Designing a minibinder against an Acidobacteriaceae oxidoreductase domain

How can a helical binder grip a surface that mixes small greasy side chains with polar groups and exposed backbone? That is the problem posed by this site on an oxidoreductase molybdopterin binding domain-containing protein from Acidobacteriaceae. Nonpolar patches need close packing, while polar groups that lose contact with water need new partners.

Target sequence: MKTLRLTLLSALLLAPLAQAQMDHASRPKGTPSTTLTVTAAGKTTTYSPADLAALPQKTVKVANAHTHTDQTYTGPLLTDLLAKSGADTGKPLLRTYIKALGTDKYWVLYSGIEIDPASHLGDTIVALTLDGQPLTENGAFQLVSSDDKKPQRWVRNLTALTVVLPE

Starting binder, 86 residues: GLRERVAERLGLTDEEIESMFDSLRTVVKNSAPEDIKAGVQTVLPVHIAEIAARRDIDPELAREVIEEAMEEIKDMSREEILEALR

Predicted structure:
């Protein structure tokens, strides 16, 4: 009975603001991801960490805003993974976007052209390691982009990538 | 060498360590020269973690073996890496 009275007033006024202000760091931690599913060109492919480790690997060094130290991630280029999954990573990337989803339902978008190494200076990878160790507590996969100054698009516990070429 | 140390520390069978080193040689073969070290520094931890999970090896032991291997590789030249993988 006491909780109903408090819930009625507080929930109605604060819920939209709390939802709007919630960012990646303040979300409840999702289940650690163990596989990554890529949907592209009408096909869905599921990968293990070892499957991604078989692709050429890139190193991305990024600043950690909390420790003020550099962190070194390794993993395949996102474009190489998308190509392996059947996406056309040539000219269609100009009109493509990629939805990246974590196990906690956090998601972001990347454009196809911003991840294209032929068109863009930075590297965007699906990281498998951090500072020489496998990603464990935050799942087996994380997006990392050297173009981002902040980690808001570096989806932890990455579990799904959906490649969309709109009509 | 690196192969023998990893195998002994984790108690790996000859088949397990050879399969891991086949994966390492494959990533090196498929990598541009400037990416070979990143390839080894990805494949080795990923496969150690997979084996450790499958065989219920203590995660702390797996982490220590990975750290030791990464420290050894850190100062290797490309040629030293290639020789270590033979």

All structures and binding changes here come from computation, not laboratory measurement. Each round mutates the binder, starting from the running best, and is judged against that design.

1. Problem: Is there any binding penalty from glycine 39 to valine with arginine 63 to alanine? Solution: Yes, a large predicted one, with no reliable pose. In the starting binder, Gly39 of helix 3 grazes the target's Gln57, and Arg63 of helix 4 makes a backbone hydrogen bond with its Gln133. Valine may crowd the interface, but either mutation could be responsible.

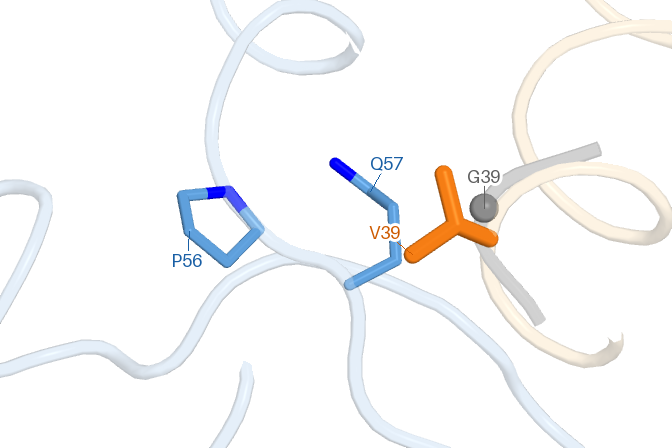
Glycine 39 to valine, overlaid on the earlier pose near the target's Pro56 and Gln57, with the old residue gray, the new orange and target residues blue. Each close-up shows one of several predicted models, with close polar atoms joined by dashes; a bond that most other predictions lack is treated as absent in the text.

2. Problem: Should I worry that glycine 39 to glutamine might wreck binding? Solution: Binding is indeed predicted to worsen. Gln39 rests against the target's Gln57 and hydrogen-bonds to its Leu55 backbone, but the binder loses the salt bridge from Asp35 to target Lys58 and the hydrogen bond from Thr42 to target Thr74. A side chain here probably displaces neighboring contacts.

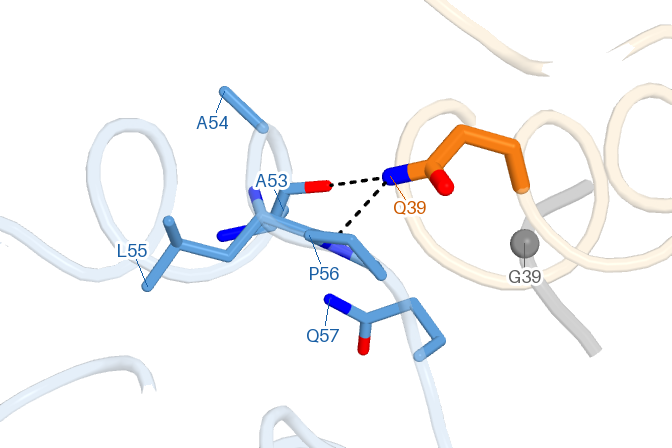
Glycine 39 to glutamine, with target residues Ala53 through Gln57.

3. Problem: True or false: valine 43 to tyrosine with isoleucine 66 to leucine would boost affinity. Solution: False; predicted affinity falls sharply, and the placement becomes uncertain. Val43 in helix 3 normally meets the target's Ala53, and Ile66 in helix 4 its Gln133 and Pro134. The aromatic ring may not fit, though neither mutation is tested alone.

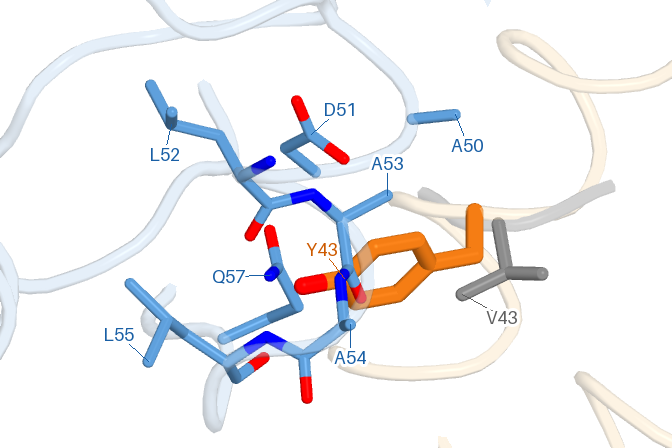
Valine 43 to tyrosine, overlaid on the earlier pose near target Ala50, Ala53 and Gln57.

4. Problem: Is the variant with valine 27 to isoleucine and histidine 47 to tyrosine a stronger binder than the running best? Solution: No, it is modelled as much weaker, without a dependable pose. Val27 in helix 2 only brushes the target's Ala53, Leu55 and Gln57, and His47 in helix 3 its Ala50. Such light contacts leave the loss unexplained.

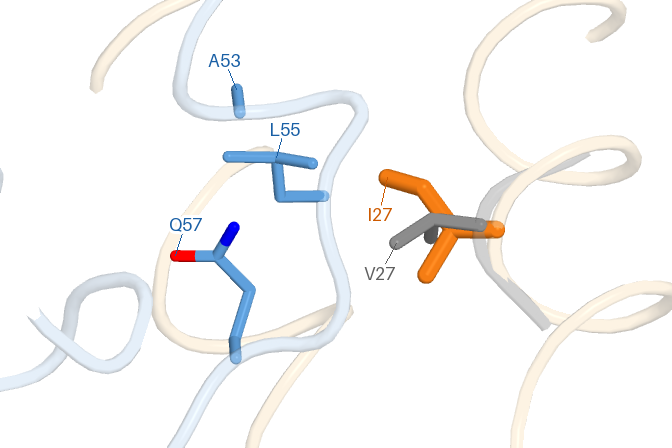
Valine 27 to isoleucine, overlaid on the earlier pose near target Ala53, Leu55 and Gln57.

5. Problem: Does isoleucine 66 to lysine compromise binding? Solution: Yes, severely in the prediction, which finds no convincing pose. Ile66 lies against the target's Gln133 and Pro134. Its branched, nonpolar shape probably supports that contact or the binder's own fold better than a flexible, charged chain.

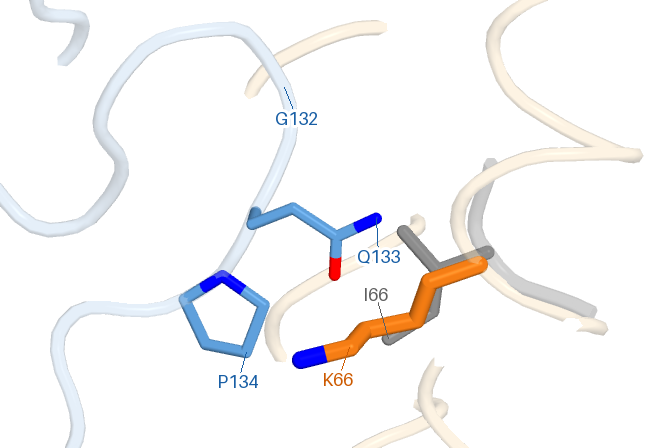
Isoleucine 66 to lysine, overlaid on the earlier pose near target Gly132, Gln133 and Pro134.

6. Problem: Any penalty from proline 45 to serine with serine 77 to asparagine? Solution: None; the pair is a predicted bonus and enters the running best. In helix 3, Pro45 leans on the target's Thr129, whereas Ser45 hydrogen-bonds to its Gly132 backbone and meets Pro134. The binder's Arg63 and Ile66 release target Gln133. Loop position 77 makes no lasting contact either way, so Ser45 is the likelier, though unproven, cause.

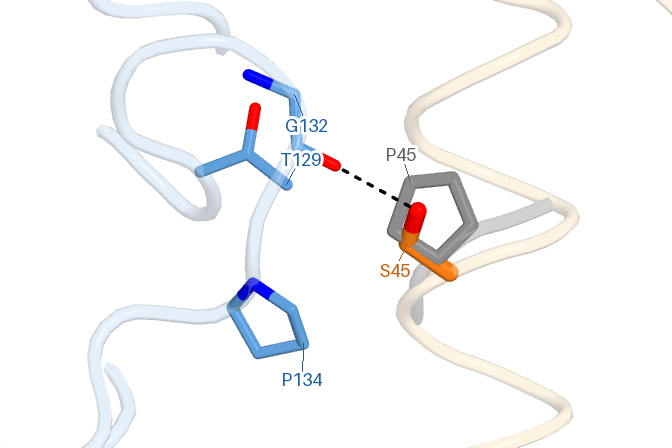
Proline 45 to serine, with target Thr129, Gly132 and Pro134.

7. Problem: I'm worried that aspartate 35 to valine might wreck binding. Should I be? Solution: Yes, binding is predicted to worsen greatly. Asp35 in helix 3 forms a salt bridge with the target's Lys58 and a hydrogen bond with its Thr59. Valine merely skims target Gln57 and Thr59, suggesting that the carboxylate is an anchor.

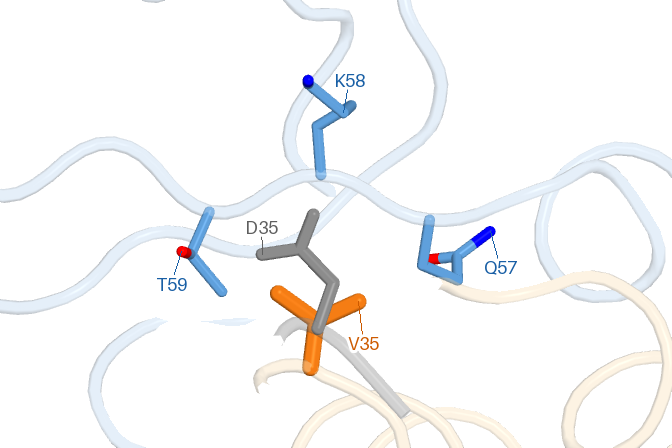
Aspartate 35 to valine, with target Gln57, Lys58 and Thr59.

8. Problem: True or false: valine 27 to tyrosine with aspartate 35 to glutamate would raise affinity. Solution: False; computed affinity plunges, and no trustworthy pose emerges. Val27 normally sits on the target's Gln57. Glutamate keeps the charge that pairs with target Lys58, so its extra length, the tyrosine's bulk or both may be at fault.

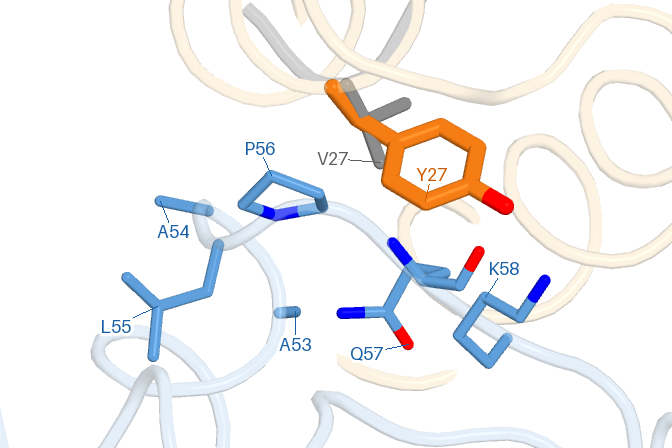
Valine 27 to tyrosine, overlaid on the earlier pose near target residues Ala53 through Lys58.

9. Problem: Does alanine 38 to tyrosine with glutamate 50 to valine make a stronger binder? Solution: No, a far weaker one is predicted. In helix 3, Ala38 grazes the target's Thr59 and Thr74, while Tyr38 presses on its Thr59 and Thr72. Val50 loses glutamate's faint contact with target Ala50. The binder shifts, perhaps to accommodate the ring.

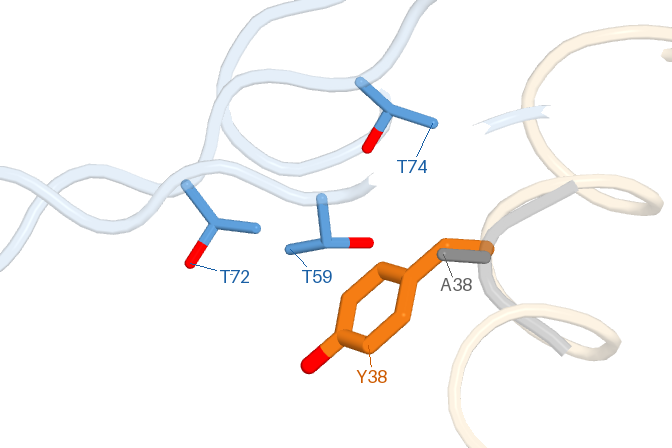
Alanine 38 to tyrosine, with target Thr59, Thr72 and Thr74.

10. Problem: Does glutamate 50 to glutamine compromise binding? Solution: No, it is a large predicted improvement and is carried forward. Glu50 brushes the target's Ala50, and Gln50 its Ser48 and Ala50, while the binder's Asp35 gains a hydrogen bond to the target's Thr59 backbone. These small changes hardly explain the gain; a long, polar but uncharged side chain may simply suit this spot.

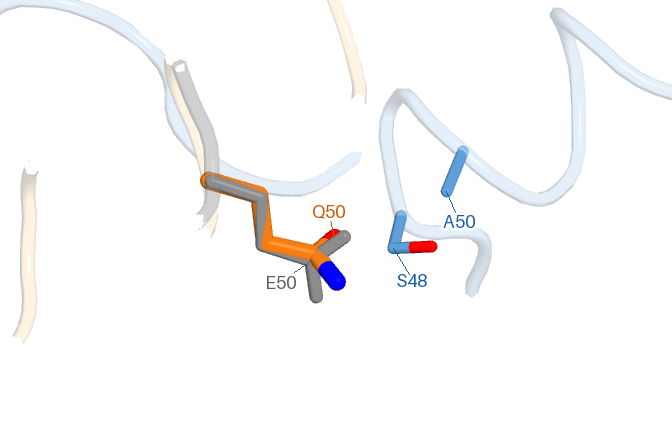
Glutamate 50 to glutamine, with target Ser48 and Ala50.

11. Problem: Any penalty from valine 27 to tryptophan with glutamine 41 to leucine? Solution: Yes, a heavy one is computed. Val27 rests on the target's Ala54 and Gln57, and Gln41 of helix 3 on its Gly132. The variant docks differently, with Trp27 at target Gln133 and Pro134 and Leu41 at target Ala50. Tryptophan may be too large for the original arrangement.

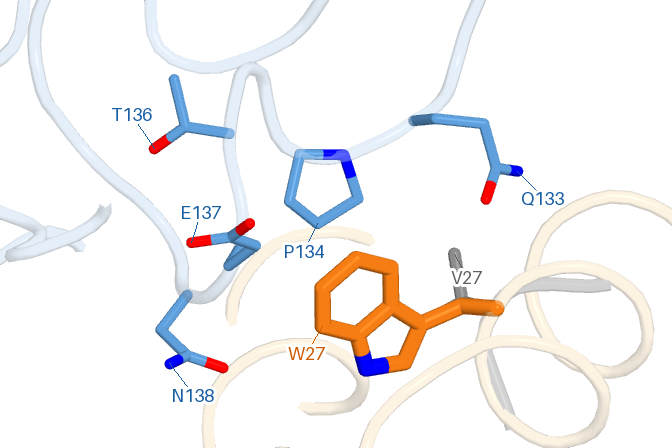
Valine 27 to tryptophan, with the old binder overlaid on the new pose near target Gln133 and Pro134.

12. Problem: Should I fear for binding with alanine 38 to serine and threonine 42 to valine? Solution: Yes, it is expected to suffer badly. Ser38 loosens alanine's contact with the target's Thr74. In helix 3, Val42 touches more target residues than threonine does but cannot keep its hydrogen bond to target Thr129. The missing hydroxyl may matter, although the two effects are not separated.

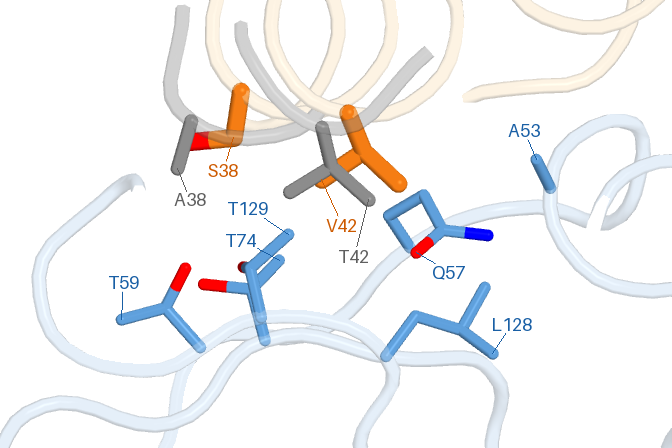
Threonine 42 to valine and alanine 38 to serine, with target Gln57, Thr74, Leu128 and Thr129.

13. Problem: True or false: asparagine 30 to glutamine with glutamine 41 to glutamate would boost affinity. Solution: False; predicted affinity drops steeply. Position 30 in helix 2 stays on the target's Pro56, but Glu41 slips from its Gly132, and the binder's Ser31 loses a hydrogen bond to the target's Gln57 backbone. Repulsion between Glu41 and target Asp131 is one possibility.

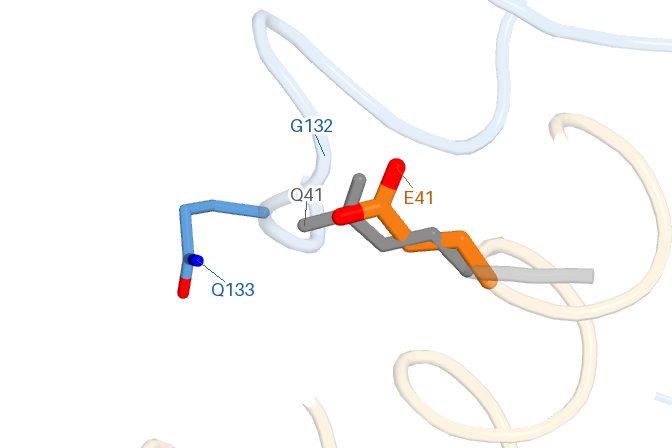
Glutamine 41 to glutamate, with target Gly132 and Gln133.

14. Problem: Is the variant with alanine 38 to threonine and glutamine 50 to aspartate a stronger binder? Solution: No, it is predicted to be weaker. Thr38 trades firm contact with the target's Thr74 for glancing ones, and Asp50 no longer reaches its Ser48 and Ala50. Restoring negative charge may hurt, consistent with round 10, but the threonine could also contribute.

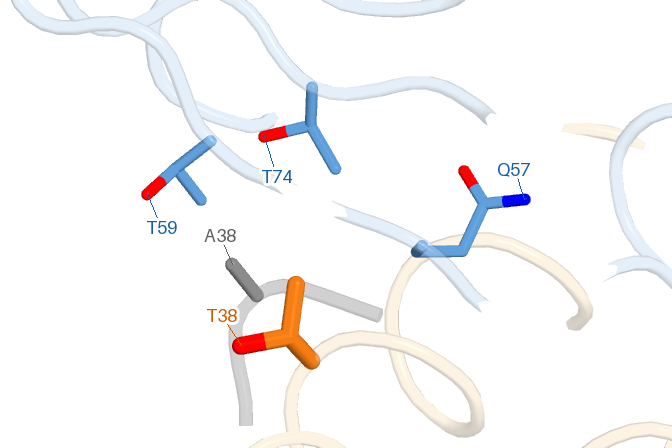
Alanine 38 to threonine, with target Gln57, Thr59 and Thr74.

15. Problem: Does serine 31 to threonine with alanine 49 to serine compromise binding? Solution: No, the pair is a predicted improvement and joins the running best. In the loop before helix 3, Thr31 keeps serine's hydrogen bond to the target's Gln57 backbone and now also nestles against that residue. Position 49 just grazes target Pro134 either way. The added methyl plausibly helps, though it is not tested alone.

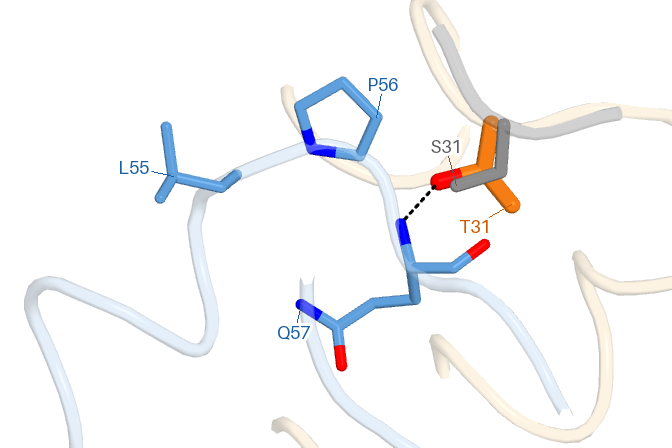
Serine 31 to threonine, with target Leu55, Pro56 and Gln57.

16. Problem: Any penalty from glutamate 34 to aspartate? Solution: None is predicted, and no bonus either, so Glu34 stays. This helix 3 residue only skims the target's Lys58, and the shorter aspartate loses that contact, which apparently contributes little.

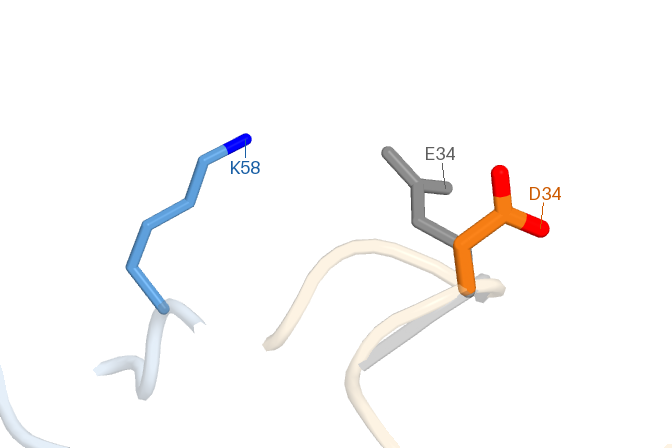
Glutamate 34 to aspartate, with target Lys58.

17. Problem: Should I worry about aspartate 35 to tyrosine with serine 49 to methionine? Solution: Yes, binding is predicted to deteriorate sharply. The binder docks elsewhere, with Tyr35 on the target's Leu94 and Ser119 and Met49 on its Leu12, Tyr97 and Leu109. Losing the salt bridge to target Lys58 is a likely factor, as in round 7.

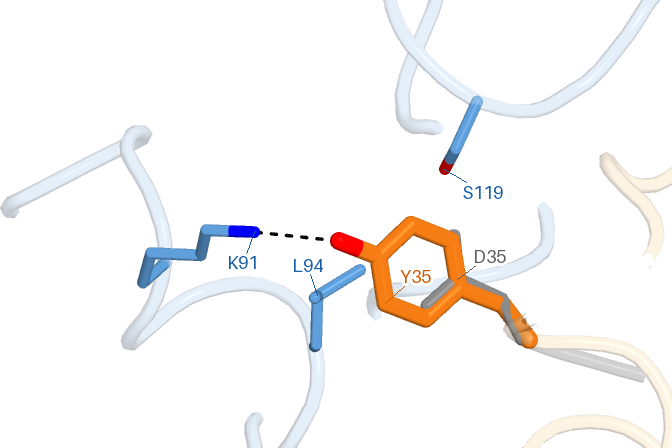
Aspartate 35 to tyrosine, with the old binder overlaid on the new pose near target Lys91, Leu94 and Ser119.

18. Problem: True or false: valine 27 to leucine with alanine 38 to arginine would boost affinity. Solution: False; modelled affinity goes far down. Arg38 stretches beyond the target's Thr74 to hydrogen-bond with its Asp131 backbone. However, Leu27 loses target Ala54, and the binder's Asp35 loses its hydrogen bond to target Thr59. The larger side chains may unseat the helices.

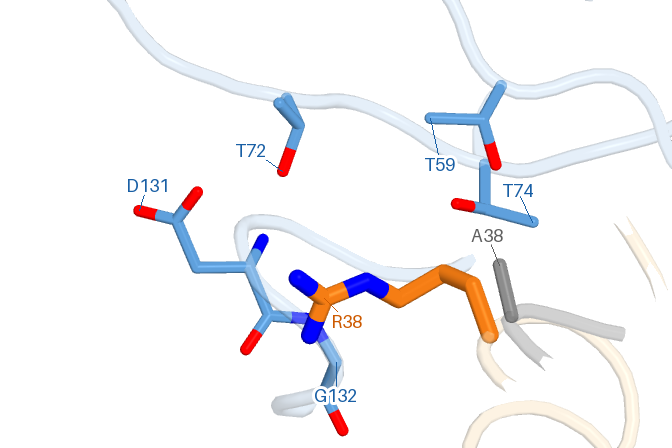
Alanine 38 to arginine, with target Thr74, Asp131 and Gly132.

The best design overall comes from round 15 and adds Thr31, Ser45, Ser49, Gln50 and Asn77 to the starting binder. It has a confidently modelled interface and far better predicted binding than the start.

Final sequence: GLRERVAERLGLTDEEIESMFDSLRTVVKNTAPEDIKAGVQTVLSVHISQIAARRDIDPELAREVIEEAMEEIKDMNREEILEALR

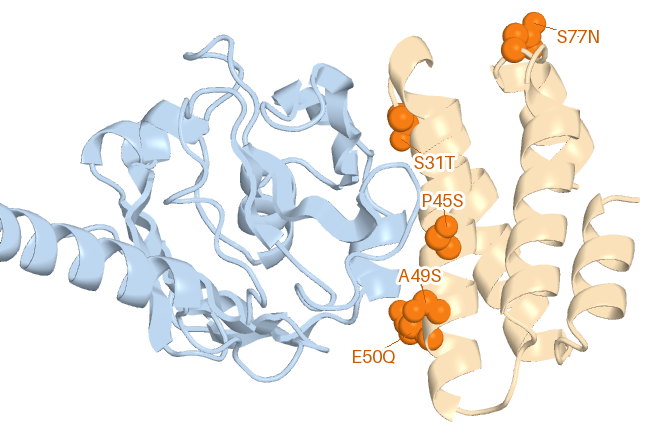
The final complex, with the target pale blue, the binder pale orange and side chains that differ from the start as orange spheres.

For this target, the predictions favor a binder whose helix 3 carries short polar anchors: Asp35 for the target's Lys58 and Thr59, Thr42 for its Thr129, and Ser45 for its Gly132 backbone. Nearby, the binder's Thr31 bonds to the target's Gln57 backbone. Neutral glutamine is favored at binder position 50, which in the final model meets target Pro49 and hydrogen-bonds to the target's Ala50 backbone.

They also favor compact nonpolar side chains: Val27 against the target's Ala54 and Gln57, Ala38 against its Thr74, and Val43 and Val46 over its patch of Pro49, Ala50, Ala53 and Leu128. Single mutations argue against removing the charge at binder position 35, placing glutamine at Gly39 or lysine at Ile66, and keeping glutamate at 50. Added bulk at 27, 38 or 43 also looks risky, though that evidence comes only from paired mutations.